Biochemist: The target is an integrase DNA-binding domain-containing protein from Gammaproteobacteria: MPLTDTAIRNAKPADKARKQFDGGGLYLEVAPSGGKWWRLKYRYGGKEKRLSLGVYPDVPLKDARERRDEARKLLANDIDPSEHRQAQKAAKEDRVANSFEAGAKVTSLHENRSA

The starting binder is a nanobody: QVQLVESGGGLVQAGGSLRLSCAASGSISSINVMGWYRQAPGKQRELVATISSSGSTNYADSVKGRFTISRDNAKNTVYLQMNSLKPEDTAVYYCRHIEFPRRGLLDYWGQGTQVTVSS

Predicted complex (target, then binder):
Amino acid sequence: MPLTDTAIRNAKPADKARKQFDGGGLYLEVAPSGGKWWRLKYRYGGKEKRLSLGVYPDVPLKDARERRDEARKLLANDIDPSEHRQAQKAAKEDRVANSFEAGAKVTSLHENRSA
Amino acid sequence: QVQLVESGGGLVQAGGSLRLSCAASGSISSINVMGWYRQAPGKQRELVATISSSGSTNYADSVKGRFTISRDNAKNTVYLQMNSLKPEDTAVYYCRHIEFPRRGLLDYWGQGTQVTVSS
């Protein structure tokens, strides 16, 4: 059952963490402290994994769904979304350390599907 | 630009072993994923195994325990050790290299190498 903005705003903490699922593996985790975190439950390499997608309300429902959809596109390409995030984080740190360099070369071979 | 060259395919008896190699050349990002896919006649291309530049692996269920993917980051080369081969493993094997620019994915494929497993 998909979440609504009203359900998210009115979600109350309990003694244990609560999960409220939106679909496609996306859920809102409500901590006993009252924090509301977006997470993605997914499988990769035969293992069940979780990915943090941000904190409500800084990341609203629409943005959390977009982040889920991007992660699911990576999964469809056999890429672990958590490793992709680590790679992007490492690249951002390199850009700061190497502020004089142009971005990495990007090839036009995206449509090369030759087998 | 990245170019991929596969090698190591051939004819082998059932129960035998082969090792595939795929060397990536050109402008290679240090953060990438490499892997092997295969396509048997009349079937769609399917995942065999992937390995990230950090060493994380993923295997298709049909090859777990028999195939091992590894890589040498200094040589930008990925390997597939295929043991206990079965006739069902007969296919063209393709190397895949994926890079992560700021936007989208850069996806490169090799030309393929034939693996034939006779009974």
């Amino acid at each position: 059952m998909p979440l609504t903005d009203t359900a998210i705003r009115n979600a109350k903490p309990a003694d244990k963490a609560r999960k409220q699922f939106d679909g496609g593996g996306l859920y809102l985790e409500v901590a006993p402290s009252g924090g509301k975190w977006w997470r993605l439950k997914y499988r990769y390499g035969g293992k069940e994994k979780r990915l943090s997608l941000g904190v409500y309300p800084d990341v609203p429902l629409k943005d959390a769904r977009e982040r889920r959809d991007e992660a699911r596109k990576l999964l469809a390409n056999d890429i672990d979304p958590s490793e992709h995030r680590q790679a992007q984080k490492a690249a951002k740190e390199d850009r700061v350390a190497n502020s004089f360099e142009a971005g990495a070369k990007v090839t036009s071979l995206h449509e090369n599907r030759s087998a | 630009q990245v170019q991929l060259v596969e090698s190591g395919g051939g004819l082998v008896q059932a129960g035998g072993s082969l090792r595939l190699s795929c060397a990536a050349s050109g402008s290679i990002s240090s953060i990438n994923v490499m892997g092997w896919y295969r396509q048997a006649p009349g079937k769609q291309r399917e995942l065999v195994a992937t390995i990230s530049s950090s060493g994380s692996t993923n295997y298709a269920d049909s090859v777990k325990g028999r195939f091992t993917i590894s890589r040498d980051n200094a040589k930008n080369t990925v390997y597939l050790q295929m043991n206990s081969l079965k006739p069902e493993d007969t296919a063209v094997y393709y190397c895949r290299h994926i890079e992560f620019p700021r936007r989208g994915l850069l996806d490169y494929w090799g030309q393929g190498t034939q693996v034939t497993v006779s009974s």

Where do they meet?

Structural biologist: Mainly along the target's Asp78–Ile79 loop and its flanking helices, plus Tyr44 and Gly45. Numbering is sequential along each chain, with no antibody scheme. All structures and binding outcomes here are computed, not measured. Each mutant edits the running best binder, which changes only when I say so.

Biochemist: Binder Val33, in CDR1, has no steady contact. Before I order V33Q, does it hurt binding?

Structural biologist: No, it's predicted to help, and becomes the running best. The pose shifts and glutamine hydrogen-bonds to target Asp78's backbone, probably supplying reach and polarity that valine lacks.

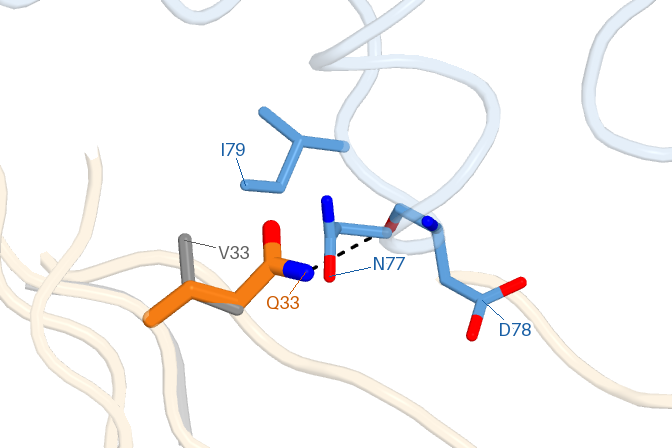
V33Q near target Asn77, Asp78 and Ile79, with the old binder overlaid on the new pose; old side chains are gray, new ones orange and target residues blue. Throughout, dashed lines are the polar contacts of just the one model drawn; some don't hold up in repeat predictions, and the text doesn't count them.

Biochemist: How does I31V/S52T/R96Q stack up? Ile31 packs against target Ala87, Gln88 and Ala91, Ser52 in CDR2 has no steady partner, and Arg96 in CDR3 hydrogen-bonds to target Asn77.

Structural biologist: Far behind in the prediction, with no reliable placement on the target. Losing Arg96's bond may matter, but the edits can't be separated.

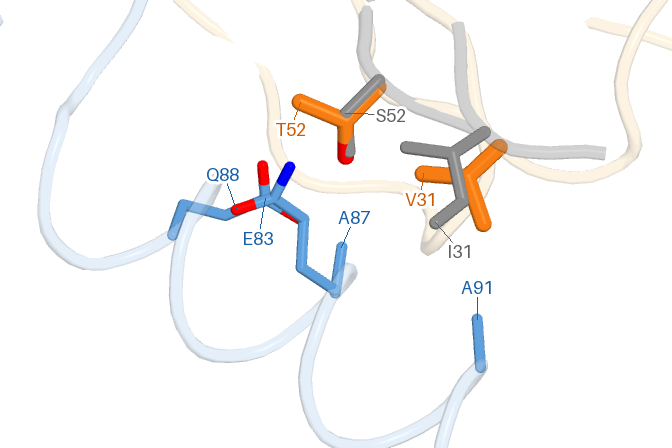
I31V/S52T overlaid on the earlier pose, near target Glu83, Ala87, Gln88 and Ala91.

Biochemist: Leu105, in CDR3, rests against target Asn77. Does L105F compromise recognition?

Structural biologist: No, predicted recognition improves, so we keep it. In a shifted pose, phenylalanine contacts target Leu74, Asn77, Ile79 and Asn112. Its broad ring probably covers this partly hydrophobic patch better.

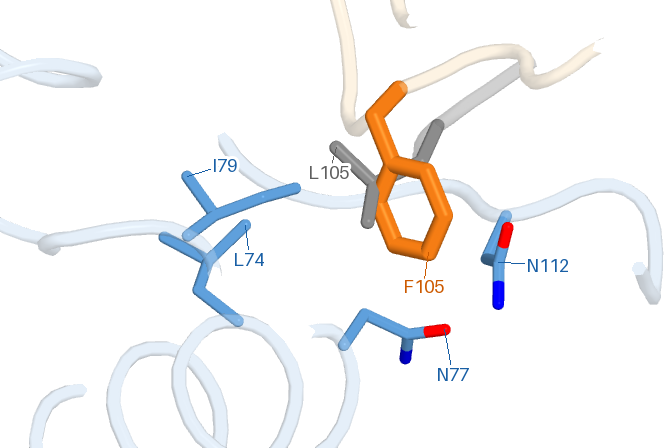
L105F near target Leu74, Asn77, Ile79 and Asn112.

Biochemist: Ile31 now lacks a steady contact, Asn58 in CDR2 touches target Tyr44 and hydrogen-bonds to Gly45's backbone, and Arg103 in CDR3 meets target Ser108. Does I31Y/N58M/R103Y hurt binding?

Structural biologist: No, it's predicted to help, and all three carry forward. The pose shifts: Tyr31 lies against target Gln86, Ala87 and Ala90, Met58 against Tyr44, Gly45 and Asp78, while Tyr103 grazes target Val106. Added packing may explain it, though no single edit gets the credit.

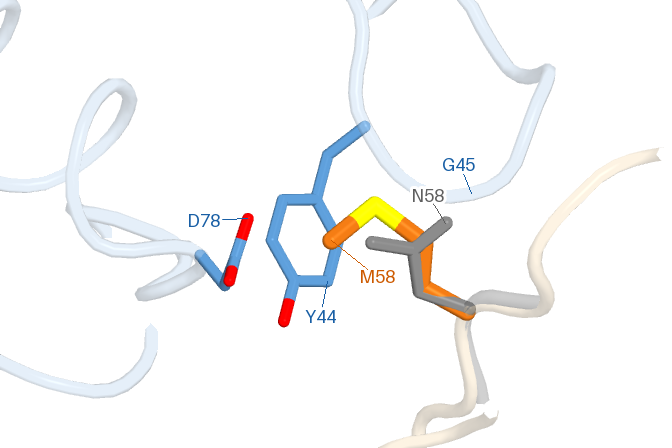
N58M near target Tyr44, Gly45 and Asp78.

Biochemist: Binder Leu106, in CDR3, packs against target Ala104, Lys105 and Val106. How does L106P compare?

Structural biologist: It's predicted to fall far behind. Proline holds no steady contact, the pose moves, and binder Gly104 loses its backbone hydrogen bond to target His84. Proline's constrained backbone may distort the loop.

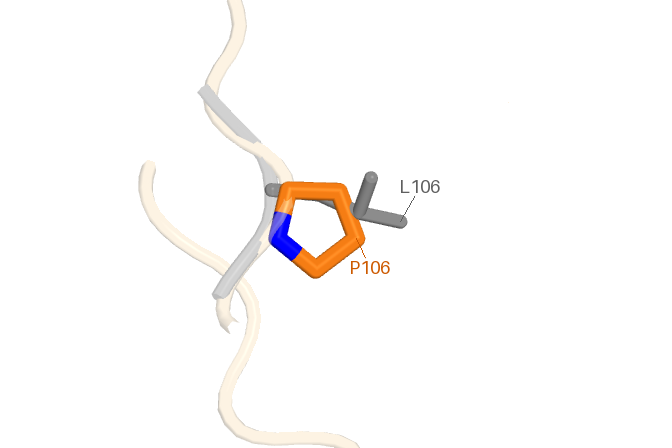
L106P, with no target residue close enough to draw.

Biochemist: Ser52 now touches target Glu83. Does S52Y compromise recognition?

Structural biologist: No, predicted recognition is essentially unaffected, so serine stays. Tyrosine hydrogen-bonds to target Tyr44 and Asp80's backbone, but binder Ser54 loses its bond to Glu83 and Met58 its contact with Asp78. Gains and losses may cancel.

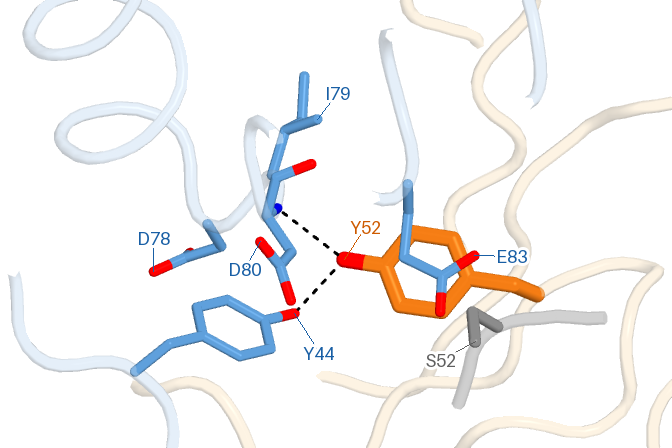
S52Y near target Tyr44, Asp80 and Glu83.

Biochemist: Gln33 hydrogen-bonds to target Tyr44 and Asp78, Met58 covers Tyr44, Gly45 and Asp78, Arg102 in CDR3 grazes Gln88, and Phe105 contacts Leu74, Asn77, Ile79, Thr107 and Leu109. Does Q33V/M58N/R102K/F105L hurt binding?

Structural biologist: Yes, predicted binding suffers badly. The pose shifts, Val33 and Lys102 have no steady partners, Asn58 gives up target Asp78, and Leu105 keeps only Asn77. Undoing two individually favorable edits, at 33 and 105, probably contributes.

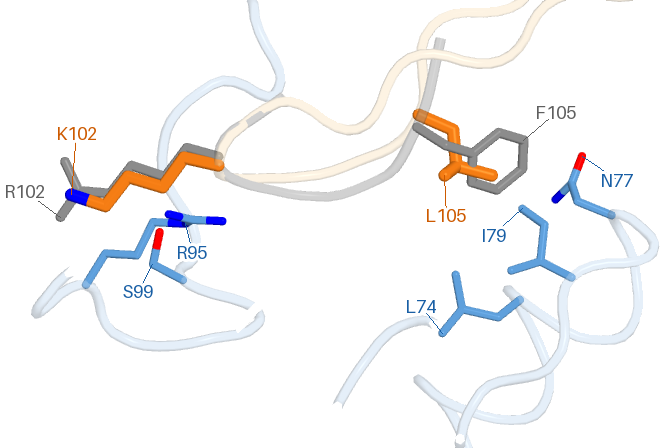
F105L/R102K near target Leu74, Asn77, Ile79 and Arg95.

Biochemist: Tyr31 lies on target Gln86, Ala87 and Ala90, Phe100 in CDR3 on Ile79, His84 and Ala87, and Leu106 on target residues 104–106. How does Y31L/F100S/L106Y stack up?

Structural biologist: Far behind, as modelled. In a shifted pose, Leu31 touches target Ala87 and Gln88, Ser100 makes only a backbone hydrogen bond to His84, and Tyr106 has no steady contact. Losing Phe100's central ring is a plausible, unisolated cause.

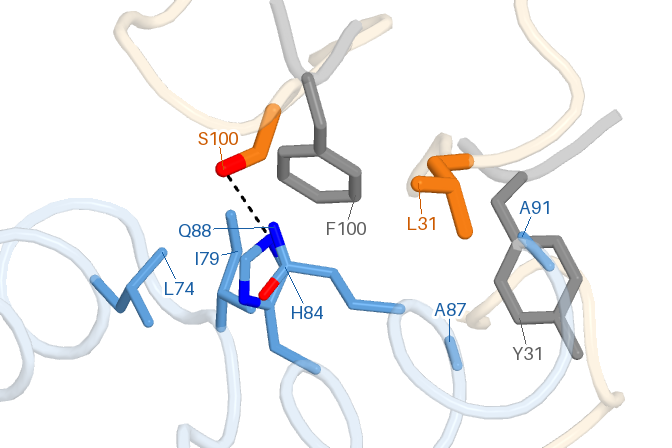
F100S/Y31L near target Ile79, His84, Ala87 and Gln88.

Biochemist: Besides its packing, Phe105 shares a backbone hydrogen bond with target Thr107. Does F105L alone compromise recognition?

Structural biologist: Yes, predicted recognition is weaker. The pose shifts, leucine retains only target Leu74 and Ile79, and binder Gly104 lets go of His84. Hydrophobicity alone seems insufficient without the ring's breadth.

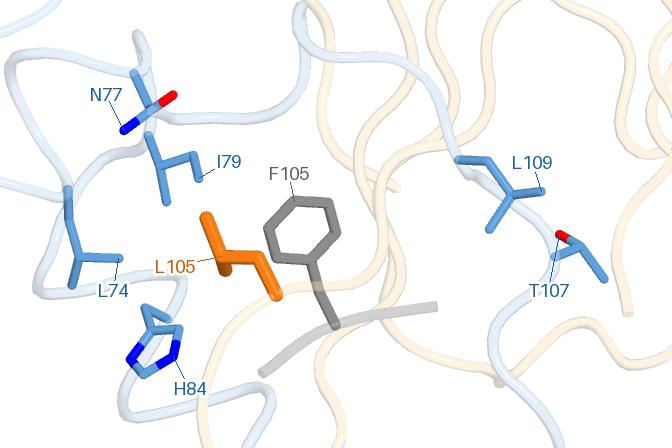
F105L near target Leu74, Asn77, Ile79, Thr107 and Leu109.

Biochemist: Ser30 in CDR1 has no steady contact, Arg102 and Tyr103 graze target Gln88 and Val106 respectively, and Leu106 packs on target residues 104–106. Before I order S30H/R102F/Y103G/L106I, does it hurt binding?

Structural biologist: No, it's predicted to help, and becomes the running best. Phe102 lies against target Lys92 and Arg95, and Gly103's backbone hydrogen-bonds to Gln88. His30 has no steady partner, and Ile106 just brushes target Lys105. Glycine may let the loop settle closer, but the edits aren't separated.

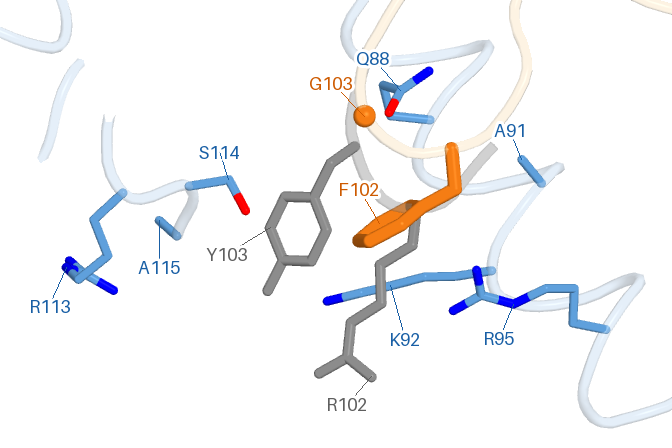
R102F/Y103G near target Gln88, Lys92 and Arg95.

Biochemist: Ser52 grazes target Glu83, Ile98 in CDR3 packs against Ile79, and Gly104's backbone bonds to His84. How does S52H/I98T/G104E compare?

Structural biologist: Far behind in the prediction. The pose shifts and His52 meets target Glu83, but Thr98 hardly reaches Ile79, and Glu104 trades the His84 bond for a glancing touch on His110. Both CDR3 losses could contribute.

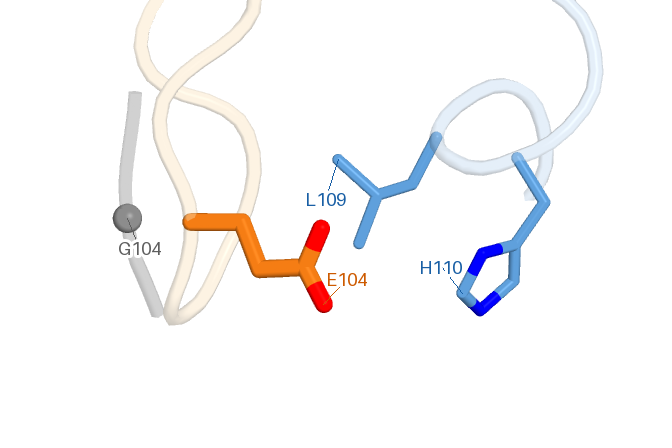
G104E near target Leu109 and His110.

Biochemist: Thr50 in CDR2 grazes target Tyr44 and Asp78, Gly103 bonds to Gln88, Phe105 covers Leu74, Asn77, Ile79 and Leu109, and Ile106 brushes target Lys105. Does T50S/G103S/F105I/I106N compromise recognition?

Structural biologist: Yes, severely, as modelled. The pose moves, Ser50 and Ser103 only skim target Tyr44 and Gln88, Ile105 keeps just Ile79, and Asn106 has no steady contact. That fits a need for the ring at 105, without isolating it.

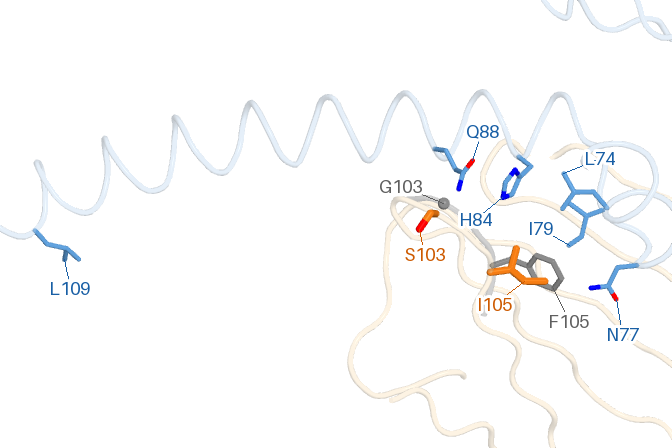
F105I/G103S near target Leu74, Ile79, Gln88 and Leu109.

Biochemist: Phe102 packs against target Lys92 and Arg95. Does F102R hurt binding?

Structural biologist: No, it's predicted to be essentially neutral, and phenylalanine stays. Arginine only grazes target Gln88 and Ala115, so the ring's packing seems dispensable and is unlikely to explain the earlier gain by itself.

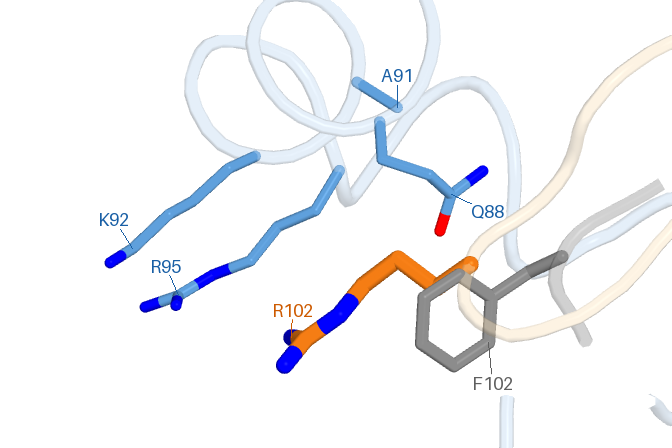
F102R near target Gln88, Lys92 and Arg95.

Biochemist: Ser52 scarcely touches target Glu83 in this background. How does S52Y stack up now?

Structural biologist: Roughly level in the prediction, so it isn't kept. Tyrosine again bonds to target Tyr44 and Asp80, while binder Gln33 loses its Tyr44 bond and Met58 its Asp78 contact. It seems to replace contacts more than add them.

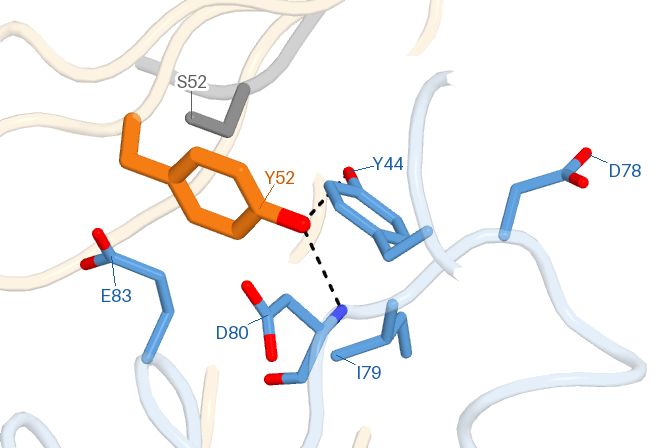
S52Y near target Tyr44, Asp80 and Glu83.

Biochemist: Ile98 sits against target Ile79. Does I98P compromise recognition?

Structural biologist: Yes, predicted recognition drops sharply. Proline still touches Ile79, but the pose shifts, and binder Phe100 and Pro101 lose target Ala87 and Gln88 respectively. Proline, rigid and lacking a backbone NH, probably reshapes CDR3.

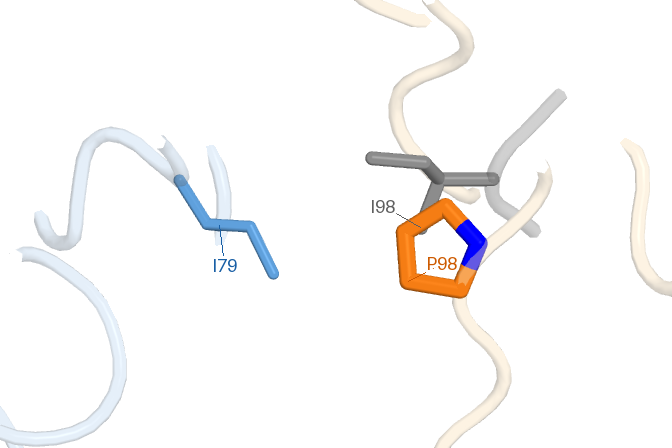
I98P beside target Ile79.

Biochemist: Thr50 grazes target Tyr44 and Asp78, Ser54 in CDR2 hydrogen-bonds to Glu83, Phe102 meets Lys92 and Arg95, and Gly104 bonds to His84. Does T50S/S54D/F102I/G104S hurt binding?

Structural biologist: Yes, predicted binding suffers. Ser50 and Ser104 preserve the old contacts and Ile102 moves to target Ala91, but Asp54 puts negative charge beside target Glu83. Repulsion is the likeliest cause, though it isn't tested alone.

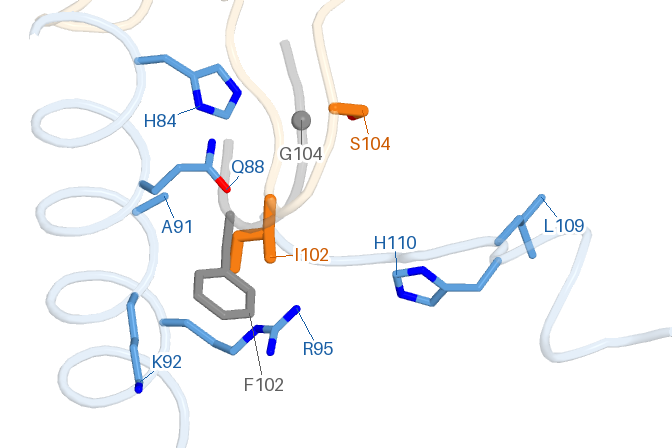
F102I/G104S near target His84, Ala91, Lys92 and Arg95.

Biochemist: In CDR2, Thr50 skims target Tyr44 and Asp78, Ser52 skims Glu83, and Ser56 skims Tyr44, Asp80 and Glu83. How does T50V/S52G/S56H compare?

Structural biologist: It's predicted to fall behind. Val50 and Gly52 keep their light contacts, His56 hydrogen-bonds to target Lys49 and Asp80, and binder Phe102 loses Arg95. The contacts don't clearly explain the decline.

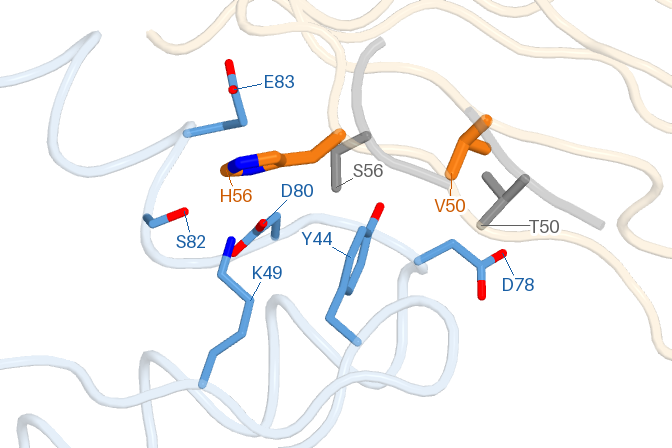
S56H/T50V near target Tyr44, Lys49, Asp78 and Asp80.

Biochemist: Arg96 hydrogen-bonds to target Asn77's backbone, Phe102 meets Lys92 and Arg95, and Phe105 covers the Leu74 patch. Does R96G/F102L/F105L compromise recognition?

Structural biologist: Yes, heavily in the prediction, and no trustworthy pose emerges. F105L was unfavorable alone, and both mutants lacking Arg96 lose a reliable pose. That suggests an anchoring role, though Arg96 is never edited by itself.

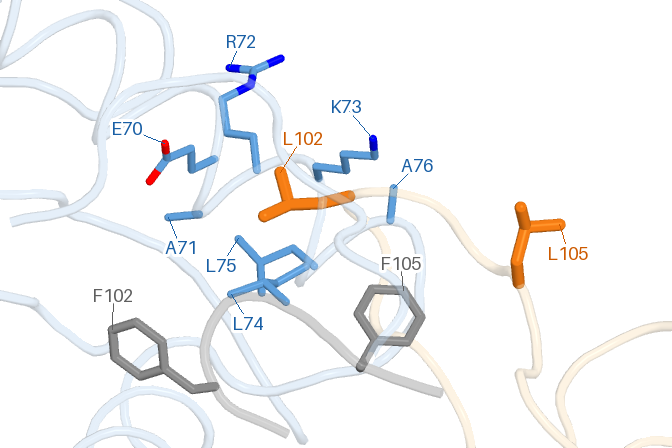
F105L/F102L overlaid on the earlier pose, near target Lys73, Leu74 and Leu75.

Biochemist: Gln33 hydrogen-bonds to target Tyr44 and Asp78's backbone. Before I order Q33F, does it hurt binding?

Structural biologist: Yes, predicted binding suffers greatly. Phenylalanine packs against target Ile79 and Glu83 but makes neither bond. Like valine, it probably leaves those polar groups without a good partner.

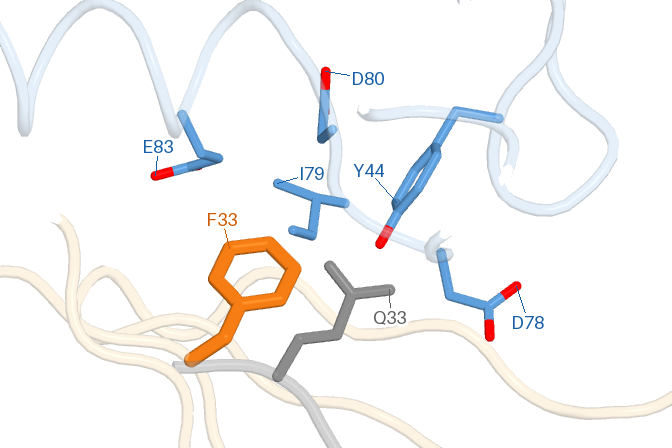
Q33F near target Tyr44, Asp78, Ile79 and Glu83.

Biochemist: Which design comes out best overall?

Structural biologist: The one carrying S30H/I31Y/V33Q/N58M/R102F/R103G/L105F/L106I relative to the start. Its predicted binding is far better, and its modelled interface is confident.

Its sequence is: QVQLVESGGGLVQAGGSLRLSCAASGSISHYNQMGWYRQAPGKQRELVATISSSGSTMYADSVKGRFTISRDNAKNTVYLQMNSLKPEDTAVYYCRHIEFPFGGFIDYWGQGTQVTVSS

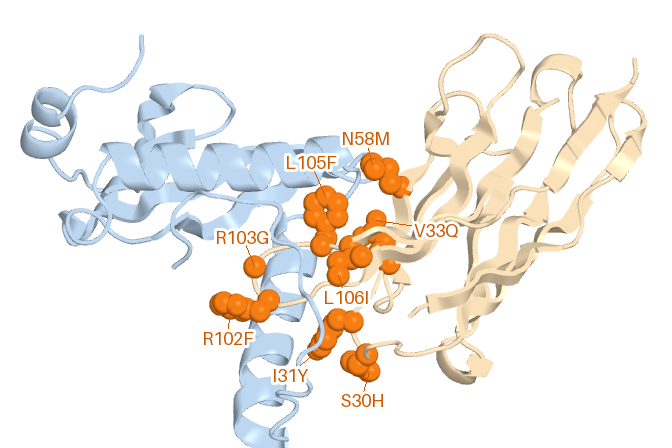
The final complex, target pale blue and binder pale orange, with side chains that differ from the start as orange spheres.

Biochemist: What does this target want from a binder?

Structural biologist: The predictions most clearly favor glutamine at binder position 33, hydrogen-bonding to target Tyr44 and Asp78, and phenylalanine at 105, covering target Leu74, Asn77, Ile79 and Leu109.

With less direct evidence, they favor hydrophobic Ile98 and Phe100 against target Ile79, Arg96 bonding to Asn77, Tyr31 on Ala87 and Ala90, Met58 beside Tyr44, and a neutral hydrogen-bonding residue at 54 facing Glu83. Framework Tyr37 and Leu47 meet target Asp78 but are never varied. Glycines at 103 and 104 seem to suit backbone bonds to target Gln88 and His84. Position 52 tolerates tyrosine and 102 arginine, without predicted gain.

The predictions argue against proline at 98 or 106, a nonpolar residue at 33, a smaller side chain at 105 and, more tentatively, removing Arg96 or placing negative charge beside target Glu83.